# Mutating a nanobody against a bacterial YCII-related protein

The target was a bacterial YCII-related domain-containing protein, possibly a single domain of a longer chain. The nanobody's site was a helix and the loop following it, with a small contribution from a strand. Nothing here was measured in the lab: both the structures and the effects on binding were computed.

Target sequence: MANYVLIYNDGKLPKTDAENEVIMAAWVKWFGDIGAALIDAGNPFGKSTAVATDGTVQAGAPSGLTGYTILSADSLDAATAWAKNCPHLSSGGIVEVYETLQVM

Starting nanobody: EVQVVESGGGLVQPGGSLRLSCAASGFGSGSRILFFGWYRQAPGNQHERVAIIFSNGDTEYPDSVKGRFTISRDNAKNTGYLQMNSLKSEDTAVYYCAALLLIHRMKLYWGQGTQVTVSS

Predicted complex (target, then binder):
């Protein structure tokens, strides 16, 4: 029914190639489980800035978000159910779930 | 451009067999196909994943098809296969292949679907 943005924060980076392989495999499996509901597998975020209302630019966004995924679901509860299995949680991270509103 | 194309659907009697193919193309060397997945949808139903094969060869199947369906992949041809044996009328659906590719980022690509009809 609507698209939901999963926003990632925190989480531990893998320390070894072997750890990275295990984590990547978990993400791949989760995307396969979501299947047709997966709109955008997403990416980790790189560098960021923040721009204030007066135009001042700050290096590094204060929110510290680390990545995103977009999926479709019938409700916020359904989107949250998918988020509960997100591998980011196993990395010690936080997953925030936002409904997008169709304004066009 | 990246394309995923299914083939092999058709009409078959109960107890029969079909083999579906899923060819992925339109990407350069250095890209990886992280999985092939087969999903099906009958009228009035949601999508059901019926098989997935990962790049390491691991596979998963739901109980509804376990023991009857076998997924495989040929990495040299960038092609996934679904062998469907002991077909039942309940297996009648449009079957879609999906491939998760890592080119510069992970992206899931879908085929257009192929009809499988099981009837006497």
């Amino acid at each position: 029914m609507a698209n939901y943005v999963l926003i990632y924060n925190d989480g531990k980076l893998p320390k070894t190639d072997a750890e990275n392989e295990v984590i990547m495999a978990a993400w791949v499996k989760w995307f396969g489980d979501i299947g047709a509901a997966l709109i955008d597998a997403g990416n980790p975020f790189g560098k960021s800035t923040a721009v204030a209302t007066d135009g001042t630019v700050q290096a590094g966004a204060p929110s510290g978000l680390t990545g995103y995924t977009i999926l479709s679901a019938d409700s916020l509860d359904a989107a949250t159910a998918w988020a509960k299995n997100c591998p980011h949680l196993s990395s010690g991270g936080i997953v925030e779930v936002y409904e997008t509103l169709q304004v066009m | 451009e990246v394309q995923v194309v299914e083939s092999g659907g058709g009409l078959v009697q109960p107890g029969g067999s079909l083999r579906l193919s899923c060819a992925a193309s339109g990407f350069g060397s250095g890209s990886r196909i992280l999985f092939f997945g087969w999903y099906r949808q009958a009228p009035g139903n949601q999508h059901e994943r019926v098989a997935i094969i990962f790049s390491n060869g691991d596979t998963e199947y739901p109980d509804s098809v376990k023991g009857r369906f076998t997924i495989s992949r040929d990495n040299a041809k960038n092609t996934g296969y679904l062998q469907m044996n002991s077909l039942k009328s309940e297996d009648t659906a449009v079957y879609y292949c999906a491939a998760l590719l890592l080119i510069h980022r992970m992206k899931l690509y879908w085929g257009q679907g192929t009809q499988v009809t099981v009837s006497s």

Numbering runs sequentially along each chain and follows no antibody scheme. In the starting model, binder residues L34, F35, F54, L100 and M106 surrounded target V28 on the helix, while framework residues Y39, H47 and W110 covered the adjacent loop. Binder R49, E60 and R105 formed salt bridges with target D33, K29 and D40, respectively. Each trial was made from, and compared with, the best design up to that point, called the working design.

## 1. N56->D and I103->E

With N56->D in CDR2 and I103->E in CDR3, the nanobody ranked far lower. Neither original residue had a steady target contact, and the mutant could not be placed reliably, so contacts did not explain the loss. Two added negative charges may have been unfavorable near a site containing target D33 and D40.

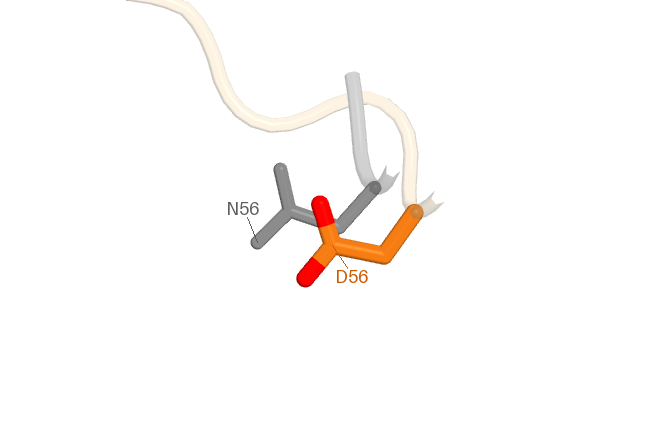
N56->D, with no target residue near enough to draw; close-ups show old side chains in gray, new ones in orange and target residues in blue. Each close-up shows one of several predicted models, with close polar atoms joined by dashes; a bond that most other predictions lack is treated as absent in the text.

## 2. F35->P and F54->L

Combining F35->P in CDR1 with F54->L in CDR2 was predicted to diminish binding greatly. Binder F35 had rested against target V28, F31 and G32, and binder F54 against V28 and K29. No convincing complex formed without the two rings. Lost packing was a likely cause, and proline could also have distorted the backbone.

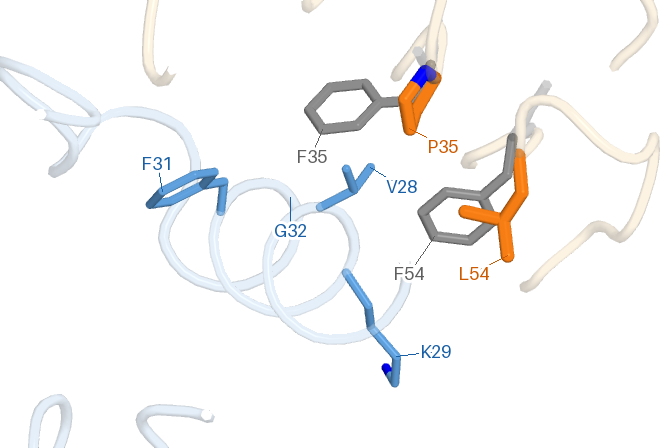
F35->P and F54->L laid onto the earlier pose, beside target V28, K29, F31 and G32.

## 3. F35->I and M106->I

The pair F35->I and M106->I ranked far below the working design. Binder M106, in CDR3, had reached target M24, V28 and F31, sharing the last two with F35. The mutant's position was uncertain. Isoleucine is hydrophobic too, but it branches near the backbone and may have lacked the reach of either original residue.

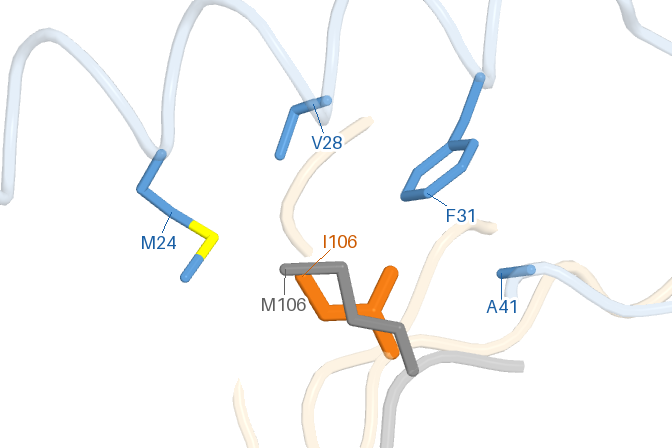
M106->I with target M24, V28, F31 and A41.

## 4. L34->V and L108->T

Introducing L34->V in CDR1 and L108->T in CDR3 lowered the ranking sharply. Binder L34 had contacted target M24 and V28, while L108 had met target L38 in the loop. Shortening both may have loosened the packing at two separate places, although there was no dependable pose to confirm it.

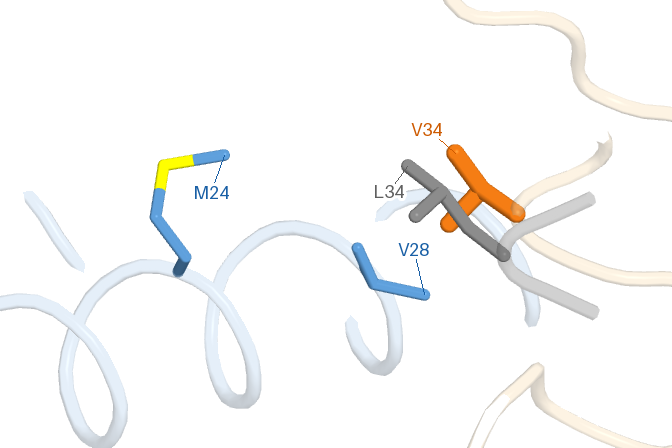
L34->V with target M24 and V28.

## 5. L34->H and F35->I

The neighboring mutations L34->H and F35->I were predicted to diminish binding severely. Both original side chains had lain against the target helix around V28, and the mutant had no well-defined placement. Either the more polar histidine or the missing phenyl ring could have been responsible.

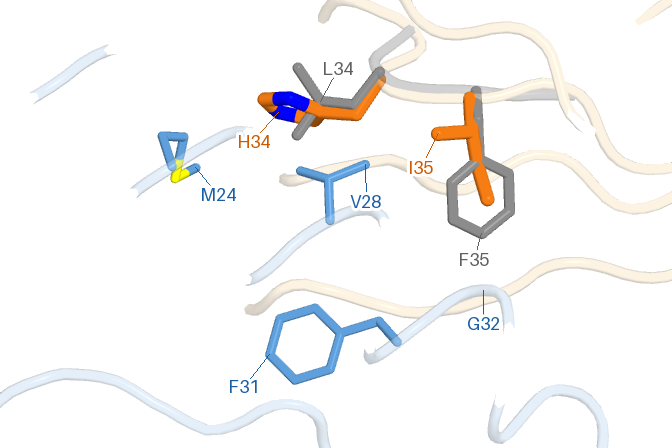
L34->H and F35->I beside target M24, V28, F31 and G32.

## 6. F35->V and F54->L

A variant carrying F35->V and F54->L ranked much lower. As in trial 2, both aromatic contacts with the helix were replaced and no reliable pose remained. Since this happened without proline, smaller side chains seemed enough to disrupt the interface.

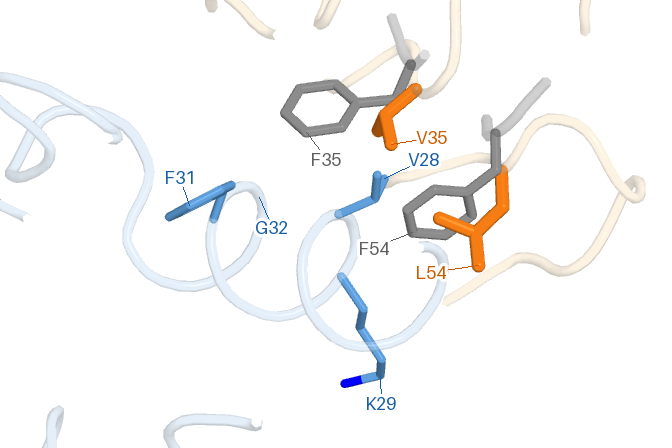
F35->V and F54->L with target V28, K29, F31 and G32.

## 7. E60->W and L102->V

Together, E60->W in CDR2 and L102->V in CDR3 ranked far lower. Binder E60 had paired with target K29, despite sitting near the like charge of target D33, and L102 had only grazed target M24. Tryptophan cannot make that salt bridge, but with two mutations and an uncertain pose, its share of the loss was unknown.

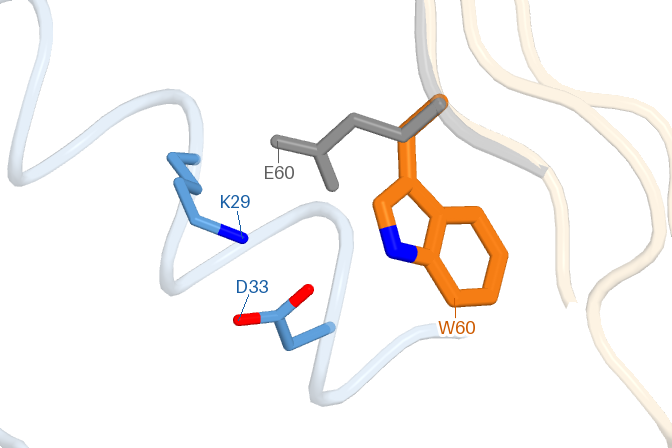
E60->W superimposed on the earlier pose, near target K29 and D33.

## 8. L102->V

On its own, L102->V was predicted to diminish binding greatly, so trial 7 could not be blamed specifically on tryptophan. Leucine's marginal contact with target M24 hardly explained why the mutant lost a clear pose. Perhaps the beta-branched valine altered the shape of CDR3.

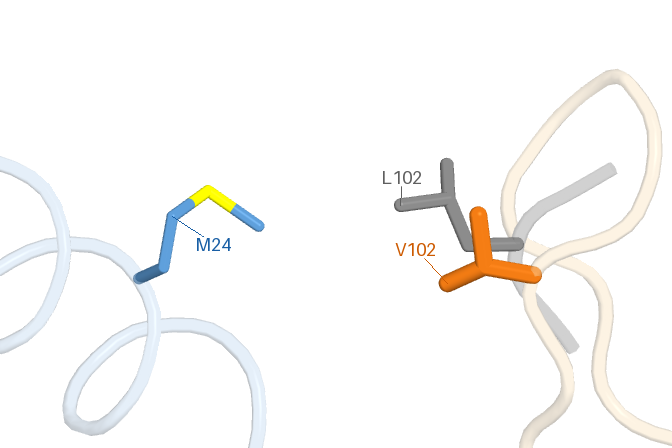
L102->V beside target M24.

## 9. R32->E and M106->F

Pairing R32->E in CDR1 with M106->F gave a lower ranking. Binder R32 had just brushed target M24, whereas M106 had sat on the hydrophobic patch of M24, V28 and F31. The modelled complex was unreliable, and this trial alone could not separate the charge reversal from the added ring.

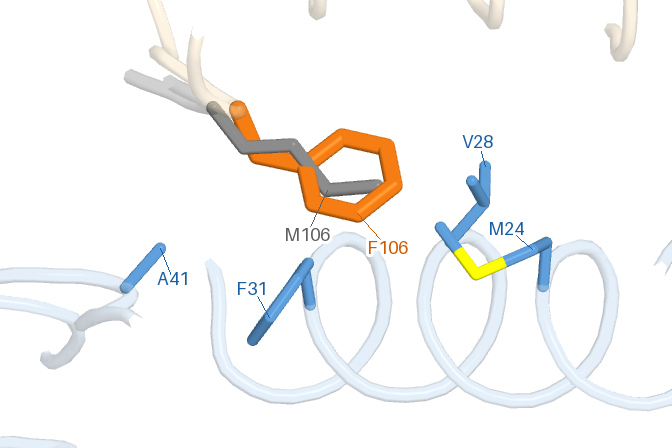
M106->F with target M24, V28, F31 and A41.

## 10. F35->V

The single mutation F35->V ranked far lower, leaving the starting nanobody as the working design. The mutant had no trustworthy pose. Target G32 lacks a side chain, so a large flat ring can lie close to the helix there while reaching V28 and F31. Valine was probably too small for this, consistent with the losses in every variant that replaced binder F35.

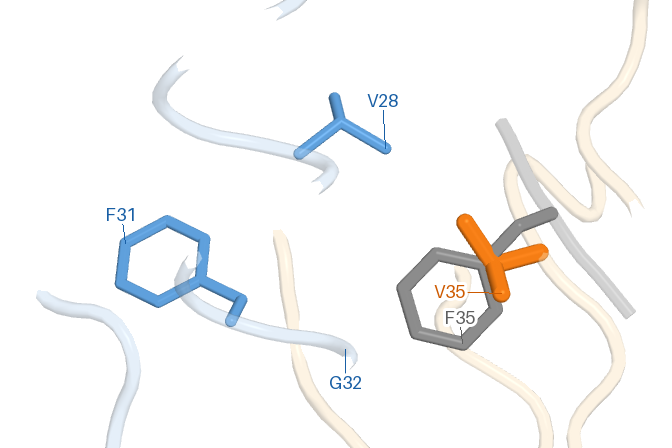
F35->V with target V28, F31 and G32.

## 11. G57->L and M106->F

With G57->L in CDR2 and M106->F, the nanobody ranked higher and became the working design. Binder F106 contacted the same target residues as methionine had, M24, V28 and F31, while position 57 had no steady contact before or after. The rigid ring may have filled the patch better, in which case R32->E outweighed it in trial 9. However, F106 was never tried alone, and L57 could have helped indirectly.

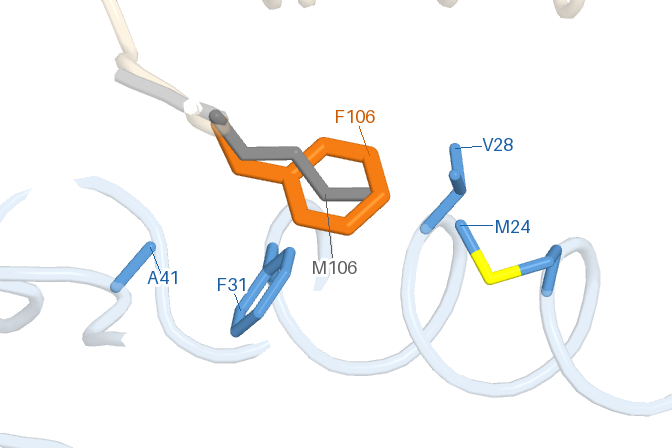
M106->F among target M24, V28, F31 and A41.

## 12. H104->G

H104->G in CDR3 was predicted to boost binding and was carried forward. Histidine had made no lasting contact, and glycine only skimmed target N43. That was too little to explain the gain, but glycine's backbone freedom may have let CDR3 settle more comfortably against the target loop.

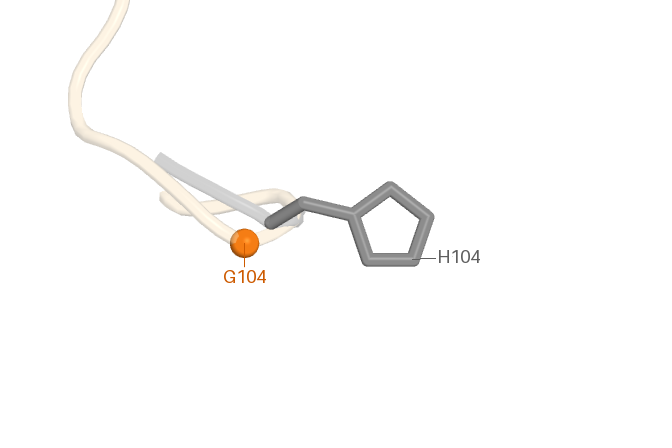
H104->G, with no target residue close enough to be drawn.

## 13. L34->E and I103->E

Adding L34->E and I103->E raised the ranking, and both entered the working design. Binder E34 lay against target V28 just as leucine had, presumably through its methylene groups, and position 103 still had no steady contact. The contacts thus offered no clear reason for the gain. Evidently leucine was not essential at 34, and E103, also present in trial 1, was acceptable in this setting.

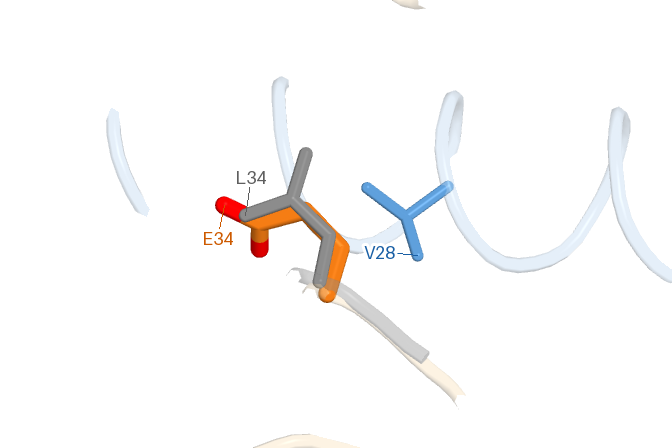
L34->E next to target V28.

## 14. F54->W and R105->Y

F54->W with R105->Y in CDR3 ranked far below the working design. Binder F54 had covered target V28 and K29, and R105 had formed the salt bridge to target D40. The mutant could not be positioned with confidence. Tyrosine gave up the charge pair and tryptophan may have crowded the helix, but neither effect was isolated.

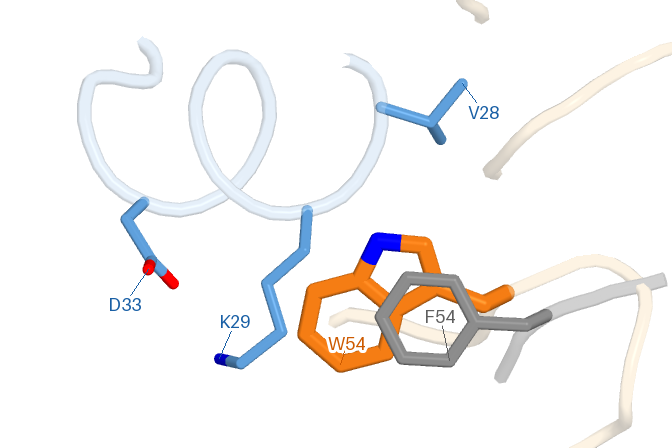
F54->W with target V28, K29 and D33.

## 15. N56->D

N56->D alone was predicted to diminish binding greatly and was not kept. Neither residue touched the target steadily. Elsewhere, binder R105 gained contact with target N43 and binder L108 lost contact with target G35, small shifts for so large a drop. An unfavorable charge or a changed CDR2 turn was possible, and either would also fit trial 1.

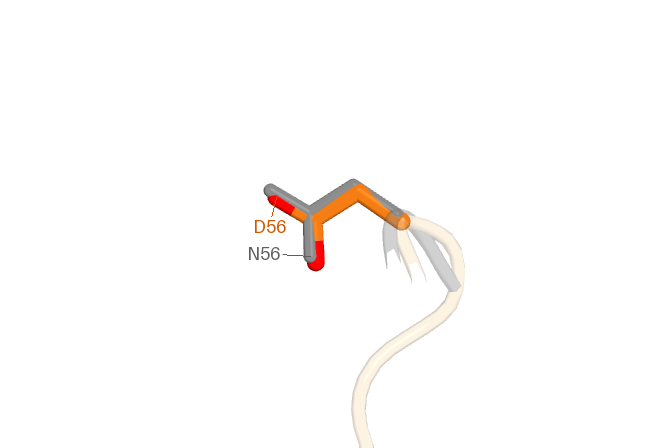
N56->D, with no target residue within drawing range.

## 16. S31->A and L101->I

The variant with S31->A in CDR1 and L101->I in CDR3 ranked higher, and both mutations were kept. Neither position held a steady target contact before or after. Any benefit was presumably indirect, perhaps through loop shape, and could not be assigned to one of them.

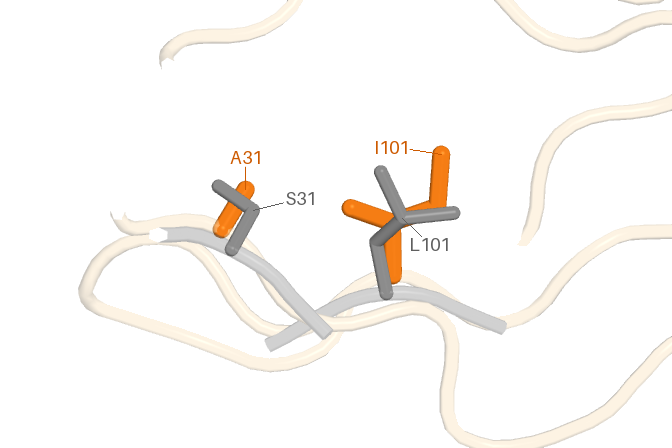
S31->A and L101->I, with no target residue near enough to show.

## The final design and what the target wants

Trial 16 gave the best design overall. It ranked far higher than the start, had a confidently predicted interface, and carried S31->A, L34->E, G57->L, L101->I, I103->E, H104->G and M106->F.

Final nanobody: EVQVVESGGGLVQPGGSLRLSCAASGFGSGARIEFFGWYRQAPGNQHERVAIIFSNLDTEYPDSVKGRFTISRDNAKNTGYLQMNSLKSEDTAVYYCAALILEGRFKLYWGQGTQVTVSS

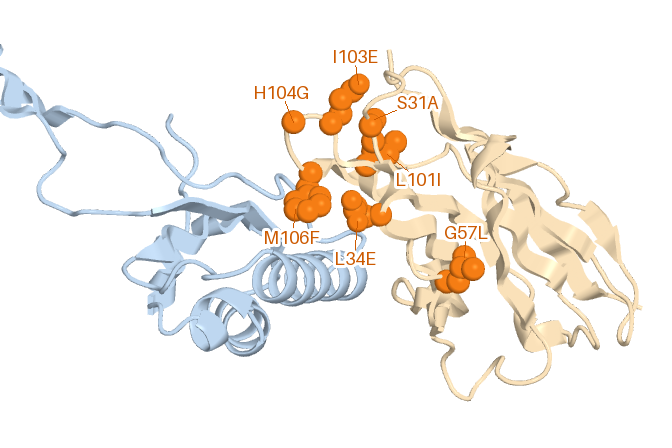
The final complex, with the target pale blue, the binder pale orange and side chains that differ from the start as orange spheres.

The predictions favored a hydrophobic, largely aromatic cover over target M24, V28 and F31, supplied by binder F35, F54, L100 and F106. The case for phenylalanine was clearest at 35, since 54 and 106 were only changed alongside other positions. Binder position 34 could keep its contact with either leucine or glutamate.

Around that core, the favored designs retained positive R49 and R105 opposite target D33 and D40, and negative E60 opposite target K29. Binder Y39 and R49 hydrogen-bonded to the backbone of target G32, while Y39, H47, L108 and W110 covered the loop at G35, A36 and L38. None of these binder residues was tested individually.

The predictions argued against shrinking binder F35, placing valine at 102 or placing aspartate at 56, and less directly against replacing F54 or R105. They favored keeping the aromatic core and its salt bridges while adjusting nearby loop positions, as with glycine at 104.